Interviewer: The starting design is a nanobody against 50S ribosomal protein L30e.

The target sequence is: MTVVEEIQSSIKSNKTIIGYNESITFIKTGKPKLVVVANNLPVSSRKEIEHNAKVGKIKLEVFDGTSRELGVICGKPYPVSAIVIKG

The nanobody sequence is: QLQLQESGPGLVKPSETLSLTCTVSGGSVDELLVRWGWIRQPPGKGLEWIGHINSYGRTYYNPSLENRVTISVDTSKNQFSLKLSSVTAADTAVYYCARYDALTGRIDHRGQGTLVTVSS

A model of the two together, with the target as the first chain:
Amino acid sequence: MTVVEEIQSSIKSNKTIIGYNESITFIKTGKPKLVVVANNLPVSSRKEIEHNAKVGKIKLEVFDGTSRELGVICGKPYPVSAIVIKG
Amino acid sequence: QLQLQESGPGLVKPSETLSLTCTVSGGSVDELLVRWGWIRQPPGKGLEWIGHINSYGRTYYNPSLENRVTISVDTSKNQFSLKLSSVTAADTAVYYCARYDALTGRIDHRGQGTLVTVSS
Repeated sequence: MTVVEEIQSSIKSNKTIIGYNESITFIKTGKPKLVVVANNLPVSSRKEIEHNAKVGKIKLEVFDGTSRELGVICGKPYPVSAIVIKG
Repeated sequence: QLQLQESGPGLVKPSETLSLTCTVSGGSVDELLVRWGWIRQPPGKGLEWIGHINSYGRTYYNPSLENRVTISVDTSKNQFSLKLSSVTAADTAVYYCARYDALTGRIDHRGQGTLVTVSS
């Protein structure tokens, strides 16, 4: 299953957290199955999400597209830099 | 300092499986936001991407090779590997293991390379 297929499946089952800050919060307080980031994630955000995912032993993957493209996949009219797929 | 070292047989018979291992030192195959992969360079030709794998086992393969390629990670040995089945003389090449930055898609570390010759 590709990353895109996994994202789309998560959206259909209402198991997606959408947004960078929302994703960071859930990494700290929940148990993500997978965190997905856009390929244009800023360096500071990369360091922050990588640190939090490492501490929580969370799987972290890159969507092969920009935050604008990830936003489209998530059905949002704005760019989305990160999402969480809940288990 | 991160180092990548290829190992495996330098000679493989036609129709057999080419098997290579990359040992990672100075870093971990579990590192996030990187991918571990293989490229090759046949004699007198350019570099060809074979495929890569992320830290939790998701694989991405060159479509021209995907029916014959398996890339895997052994976290207990801090290694990743390449298996290429049903080889022919066309698979003779210098094989390199590499680490990719997952965001940029570019190689940031590469091994020295190992020549694998397919010959009877």

How does it sit on the target?

Designer: All three CDR loops take part. Numbering each chain sequentially, without an antibody scheme, CDR1 lies against the target helix carrying E50 and K54 and the strand from L60 to V62. CDR2 faces the target's E61 and N-terminus, while CDR3 meets its N39, R46 and V62. Structures and outcomes alike are computed rather than measured, with each effect coming from a comparison of predicted interfaces.

Interviewer: The first candidate is L103→P in CDR3, where leucine rests against the target's N39, R46 and V62. What happens?

Designer: Predicted binding is much weaker, and the nanobody has no reliable placement. Proline restricts the backbone and offers less side chain, so it may distort the loop or leave this patch uncovered. The start remains the working design.

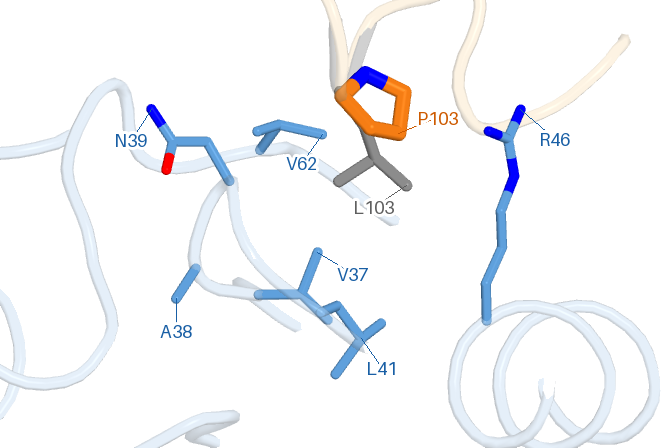
L103→P is overlaid on the earlier pose near target N39, R46 and V62, with the old side chain gray, the new one orange and target residues blue. Here and below, any dashes link polar atoms that lie close in one sampled model; the description keeps to bonds found in a majority of the models.

Interviewer: In CDR1, L32 touches the target's E50, A53, K54 and L60. What about L32→I?

Designer: The modelled interface deteriorates sharply, and the pose becomes uncertain. Isoleucine branches closer to the backbone, which may matter in this sequence, but there are no dependable contacts to explain the result.

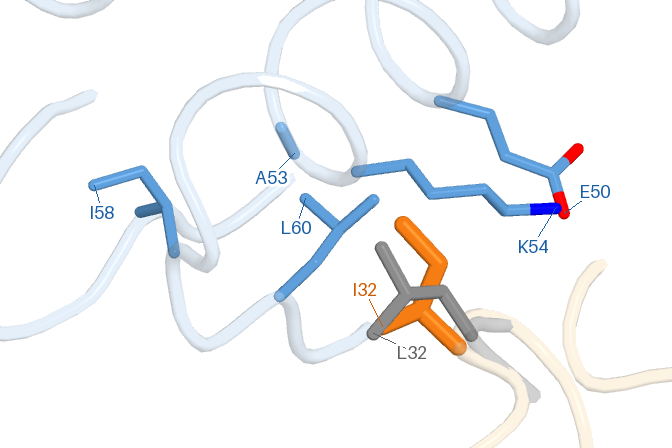
L32→I is overlaid on the earlier pose beside target E50, A53, K54 and L60.

Interviewer: Suppose R58→K and L103→Y come together. In CDR2, R58 forms salt bridges with target E6 and E61, touches V3 and hydrogen-bonds to the M1 backbone. The binder's L103 still meets target N39, R46 and V62.

Designer: That candidate is predicted to bind more weakly, with no trustworthy pose. Lysine keeps the charge but has fewer hydrogen-bond donors, and tyrosine adds bulk and a hydroxyl. Either could be responsible.

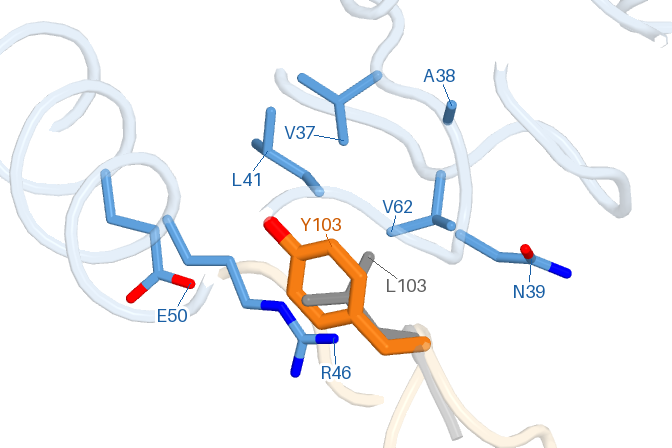
L103→Y is shown among target V37, N39, R46 and V62.

Interviewer: And L103→M alone, against that same patch of target N39, R46 and V62?

Designer: The modelled interface improves, and this becomes the working design. Methionine keeps those partners, and its flexible, unbranched chain may fit them more comfortably. The binder's E31 also no longer sits close to target E50, which could ease repulsion between their negative charges.

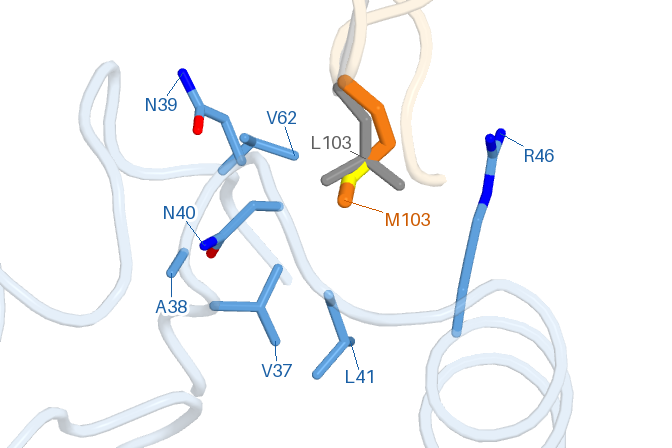
L103→M is shown with target V37, N39, L41, R46 and V62.

Interviewer: The binder's R58 now lies against target V3 and E61, with salt bridges to E6 and E61. What does R58→N do?

Designer: It makes predicted binding far weaker, and no convincing pose emerges. Asparagine is short and neutral, so it probably cannot replace a long, positive side chain between the target's glutamates.

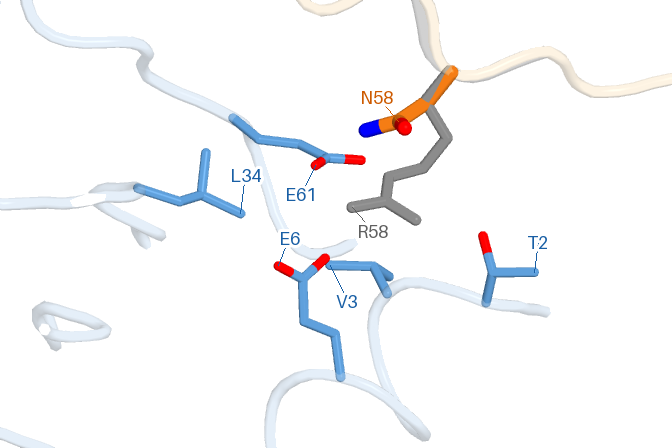
R58→N is overlaid on the earlier pose near target V3, E6 and E61.

Interviewer: In CDR3, A102 touches target V62. How does A102→L fare?

Designer: The modelled interface deteriorates greatly. The nanobody adopts a different pose, with the leucine against target F63. The original arrangement may have little room for a larger side chain, and alanine stays.

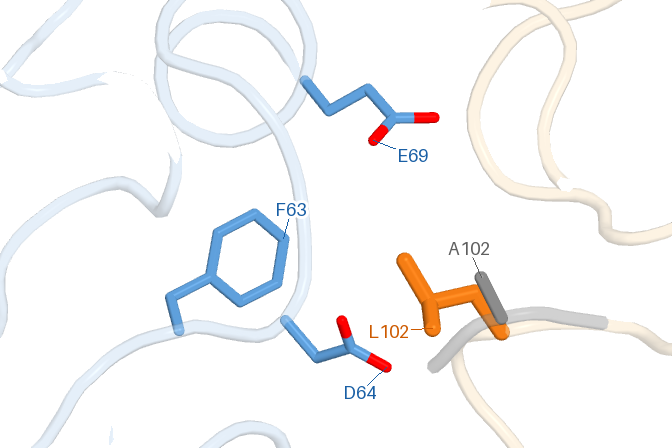
A102→L is shown near target F63, D64 and E69, with the old binder overlaid on the new pose.

Interviewer: With M103 in place, the binder's L32 still contacts target E50, A53, K54 and L60. What does L32→I give here?

Designer: Predicted binding is stronger, so I32 joins the working design. It touches target E50 and K54, and the binder's Y56 gains a hydrogen bond to the target's L60 backbone. Some contacts go, including binder L33 against target R46 and the bond from binder Y60 to target E61. The contacts do not clearly explain the gain. Since the same mutation fares badly alongside L103, its effect seems to depend on the rest of the binder.

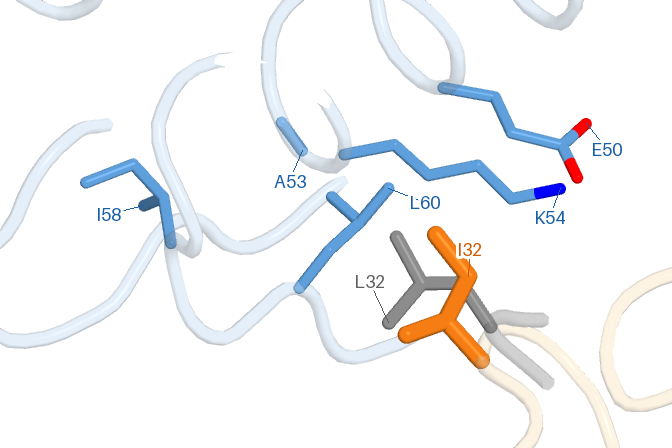
L32→I is shown beside target E50, A53, K54 and L60.

Interviewer: Its neighbor L33 leans on target E50 and L60. What follows from L33→H?

Designer: The candidate is predicted to bind much more weakly and cannot be placed with confidence. A polar ring may be a poor substitute for leucine against the target's nonpolar L60.

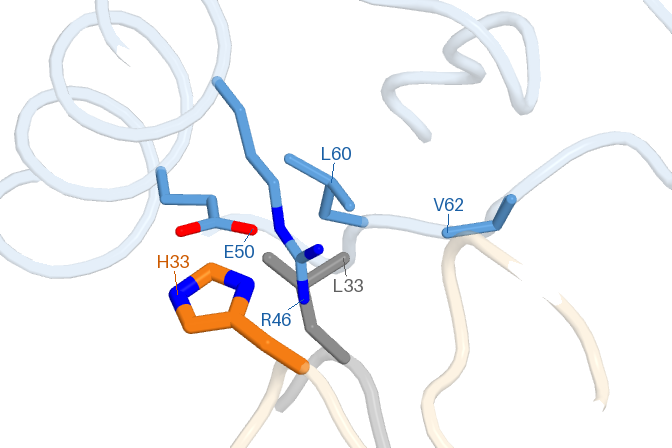
L33→H is shown with target R46, E50, L60 and V62.

Interviewer: Next come N54→T and M103→F together. In CDR2, N54 hydrogen-bonds to target E61, while in CDR3, M103 contacts target V37, N39, L41, R46 and V62.

Designer: This pair is predicted to bind more tightly, and both mutations carry forward. T54 keeps the bond to target E61 and also presses against it, while F103 covers target V37, N39, R46 and V62. Elsewhere, binder I32 reaches target L60, the binder's S55 backbone bonds to target K59, and binder Y56 trades its bond to the target's L60 backbone for one to E6. Binder D101 loses its salt bridge to target R46. Closer packing by the threonine or the aromatic ring could explain the gain, but their effects cannot be separated.

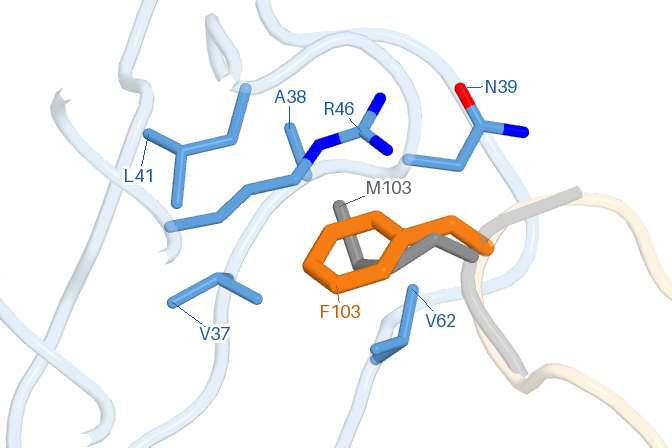
M103→F is shown among target V37, N39, L41, R46 and V62.

Interviewer: Binder R58 now bonds to the backbone of target M1 and T2, besides touching V3 and pairing with E6 and E61. What about R58→T?

Designer: Predicted binding is weaker. Threonine makes only a hydrogen bond to target E61, presumably lacking the reach and charge to hold the rest.

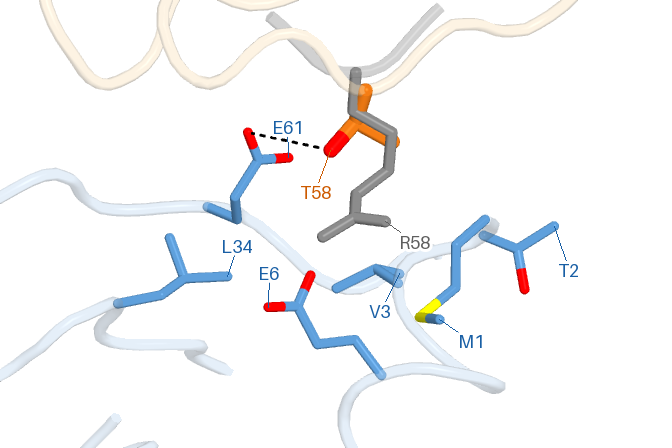
R58→T is shown near target M1, T2, V3, E6 and E61.

Interviewer: In CDR2, Y56 lies against target E6, L34, K59 and E61 and hydrogen-bonds to E6. How does Y56→F compare?

Designer: The modelled interface deteriorates. The ring contacts target L34, K59, L60 and E61, but the bond to E6 is gone. So are the bonds from binder S55 to target K59 and from binder R58 to target T2. The hydroxyl may help position the whole loop.

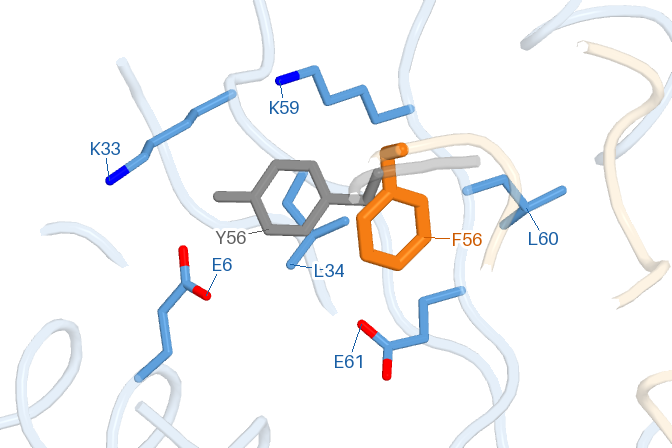
Y56→F is shown with target E6, L34, K59, L60 and E61.

Interviewer: In CDR1, R35 bonds to the target's V62 backbone and forms a salt bridge with its D64. What happens with R35→G?

Designer: The nanobody is predicted to bind more weakly. Glycine makes no lasting contact with the target, so the likely cost is the loss of arginine's hold on the strand and the nearby negative charge.

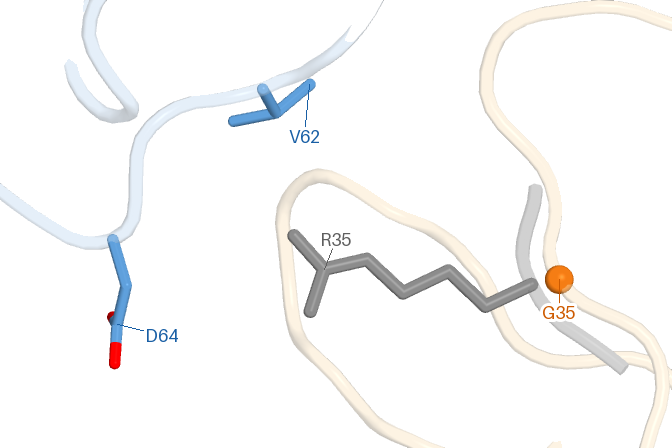
R35→G is shown beside target V62 and D64.

Interviewer: And Y56→G, at the tyrosine that sits among target E6, L34, K59 and E61?

Designer: Here predicted binding is weaker too. Glycine only grazes target K59, L60 and E61. Binder S55 switches its bond from target K59 to the L60 backbone, and binder R35 loses its salt bridge to target D64. The rearranged contacts apparently cannot make up for the missing ring and hydroxyl.

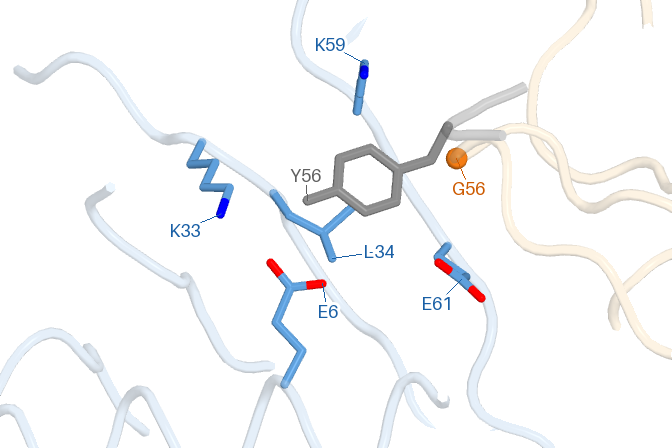
Y56→G is shown with target E6, L34, K59 and E61.

Interviewer: The working design has I32, T54 and F103, and its A102 still touches target V62. What does A102→L do in this setting?

Designer: Predicted binding is far weaker. Leucine reaches target L60 and V62, but CDR1 contacts shift. Binder I32 and L33 both lose target L60, while binder E31 gains a salt bridge to target K54. The extra bulk probably displaces neighboring packing, consistent with the earlier leucine candidate at this position.

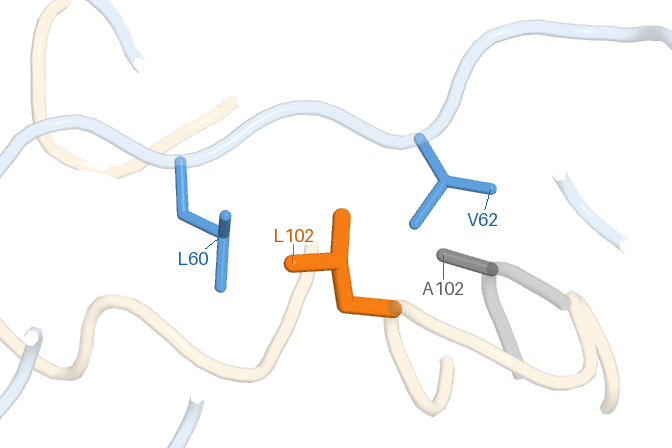
A102→L is shown against target L60 and V62.

Interviewer: Consider E31→S with I32→L. Binder E31 has no stable target contact, and I32 touches target E50, K54 and L60.

Designer: With both, the modelled interface deteriorates. S31 also finds no stable partner, and L32 touches target A53, K54 and L60. Binder R35 swaps target D64 for E61, which gains bonds from binder Y56 and Y60 but loses contact with binder T54. Undoing the isoleucine is a plausible cause, though the serine may contribute.

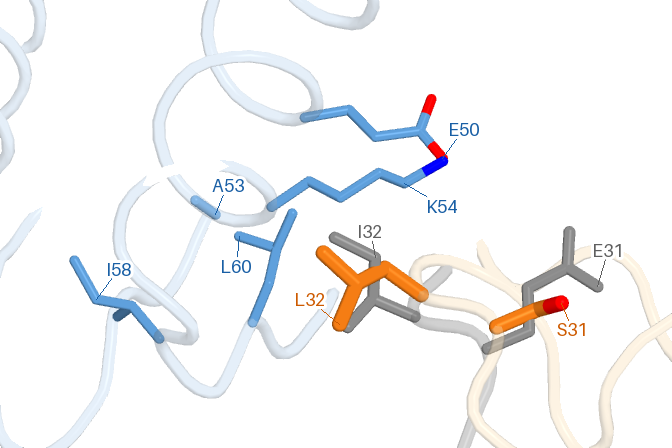
I32→L and E31→S are shown near target E50, A53, K54 and L60.

Interviewer: What about R35→H with Y56→H? The arginine holds the target's V62 backbone and D64, and the tyrosine meets its E6, L34, K59 and E61.

Designer: This candidate is predicted to bind far more weakly. H35 makes no persistent contact, while H56 lies against target L34, K59 and E61 and bonds to E61 instead of E6. Binder T54 loses its hold on target E61. Histidine may be too short to do either original job, but the loss cannot be assigned to one mutation.

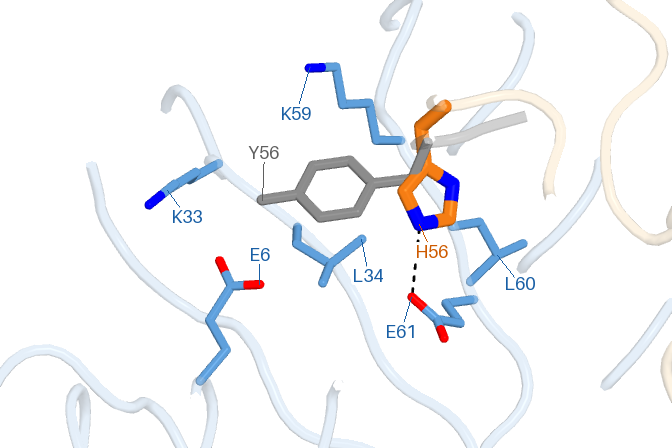
Y56→H is shown among target E6, L34, K59 and E61.

Interviewer: Binder R58 still touches target V3, pairs with E6 and E61, and bonds to the M1 and T2 backbone. How does R58→M fare?

Designer: The modelled interface deteriorates severely. Methionine rests against target V3, E6 and E61 without the salt bridges or backbone bonds, and binder S55 loses its bond to target K59. Length alone seems insufficient at this acidic site.

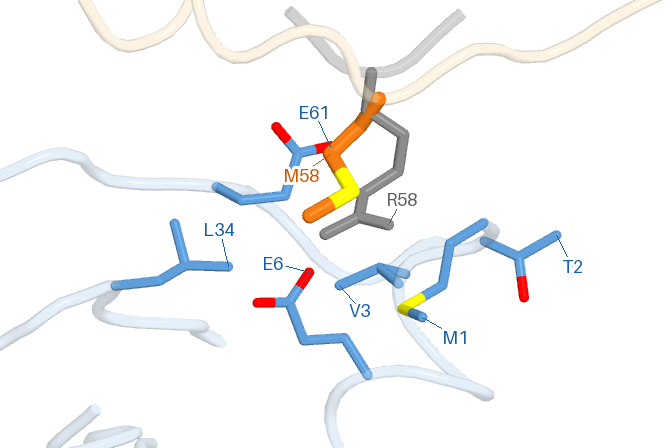
R58→M is shown near target M1, T2, V3, E6 and E61.

Interviewer: Which design ranks highest overall?

Designer: The one carrying L32→I, N54→T and L103→F relative to the start. Its predicted binding is much stronger than the starting design's, and its interface is modelled with confidence.

Its sequence is: QLQLQESGPGLVKPSETLSLTCTVSGGSVDEILVRWGWIRQPPGKGLEWIGHITSYGRTYYNPSLENRVTISVDTSKNQFSLKLSSVTAADTAVYYCARYDAFTGRIDHRGQGTLVTVSS

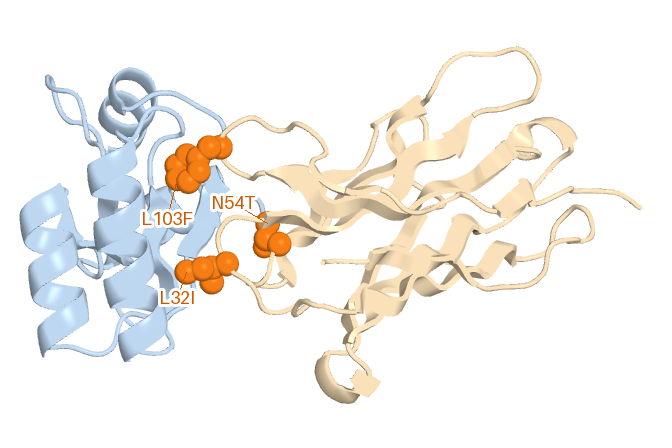
The final complex is shown with the target pale blue, the binder pale orange and side chains that differ from the start as orange spheres.

Interviewer: So what does this target want from a binder?

Designer: In CDR2, the predictions favor hydrogen bonds and positive charge around the target's E6 and E61. That means arginine at binder position 58, where asparagine, threonine and methionine all fall short, and tyrosine at 56 for both its ring and its hydroxyl. Arginine at binder position 35 holds the target's V62 backbone and D64.

They also favor nonpolar side chains on the neighboring surfaces. Binder I32 and L33 cover target E50 and L60, although isoleucine's advantage depends on the surrounding sequence. Binder position 103 suits a large hydrophobic residue against target V37, N39, R46 and V62. Methionine helps on its own, while phenylalanine is supported only together with threonine at binder position 54.

On the binder, the predictions argue against proline at 103, histidine at 33 and glycine at 35 or 56. They favor keeping position 102 small, with alanine rather than leucine against the target's V62.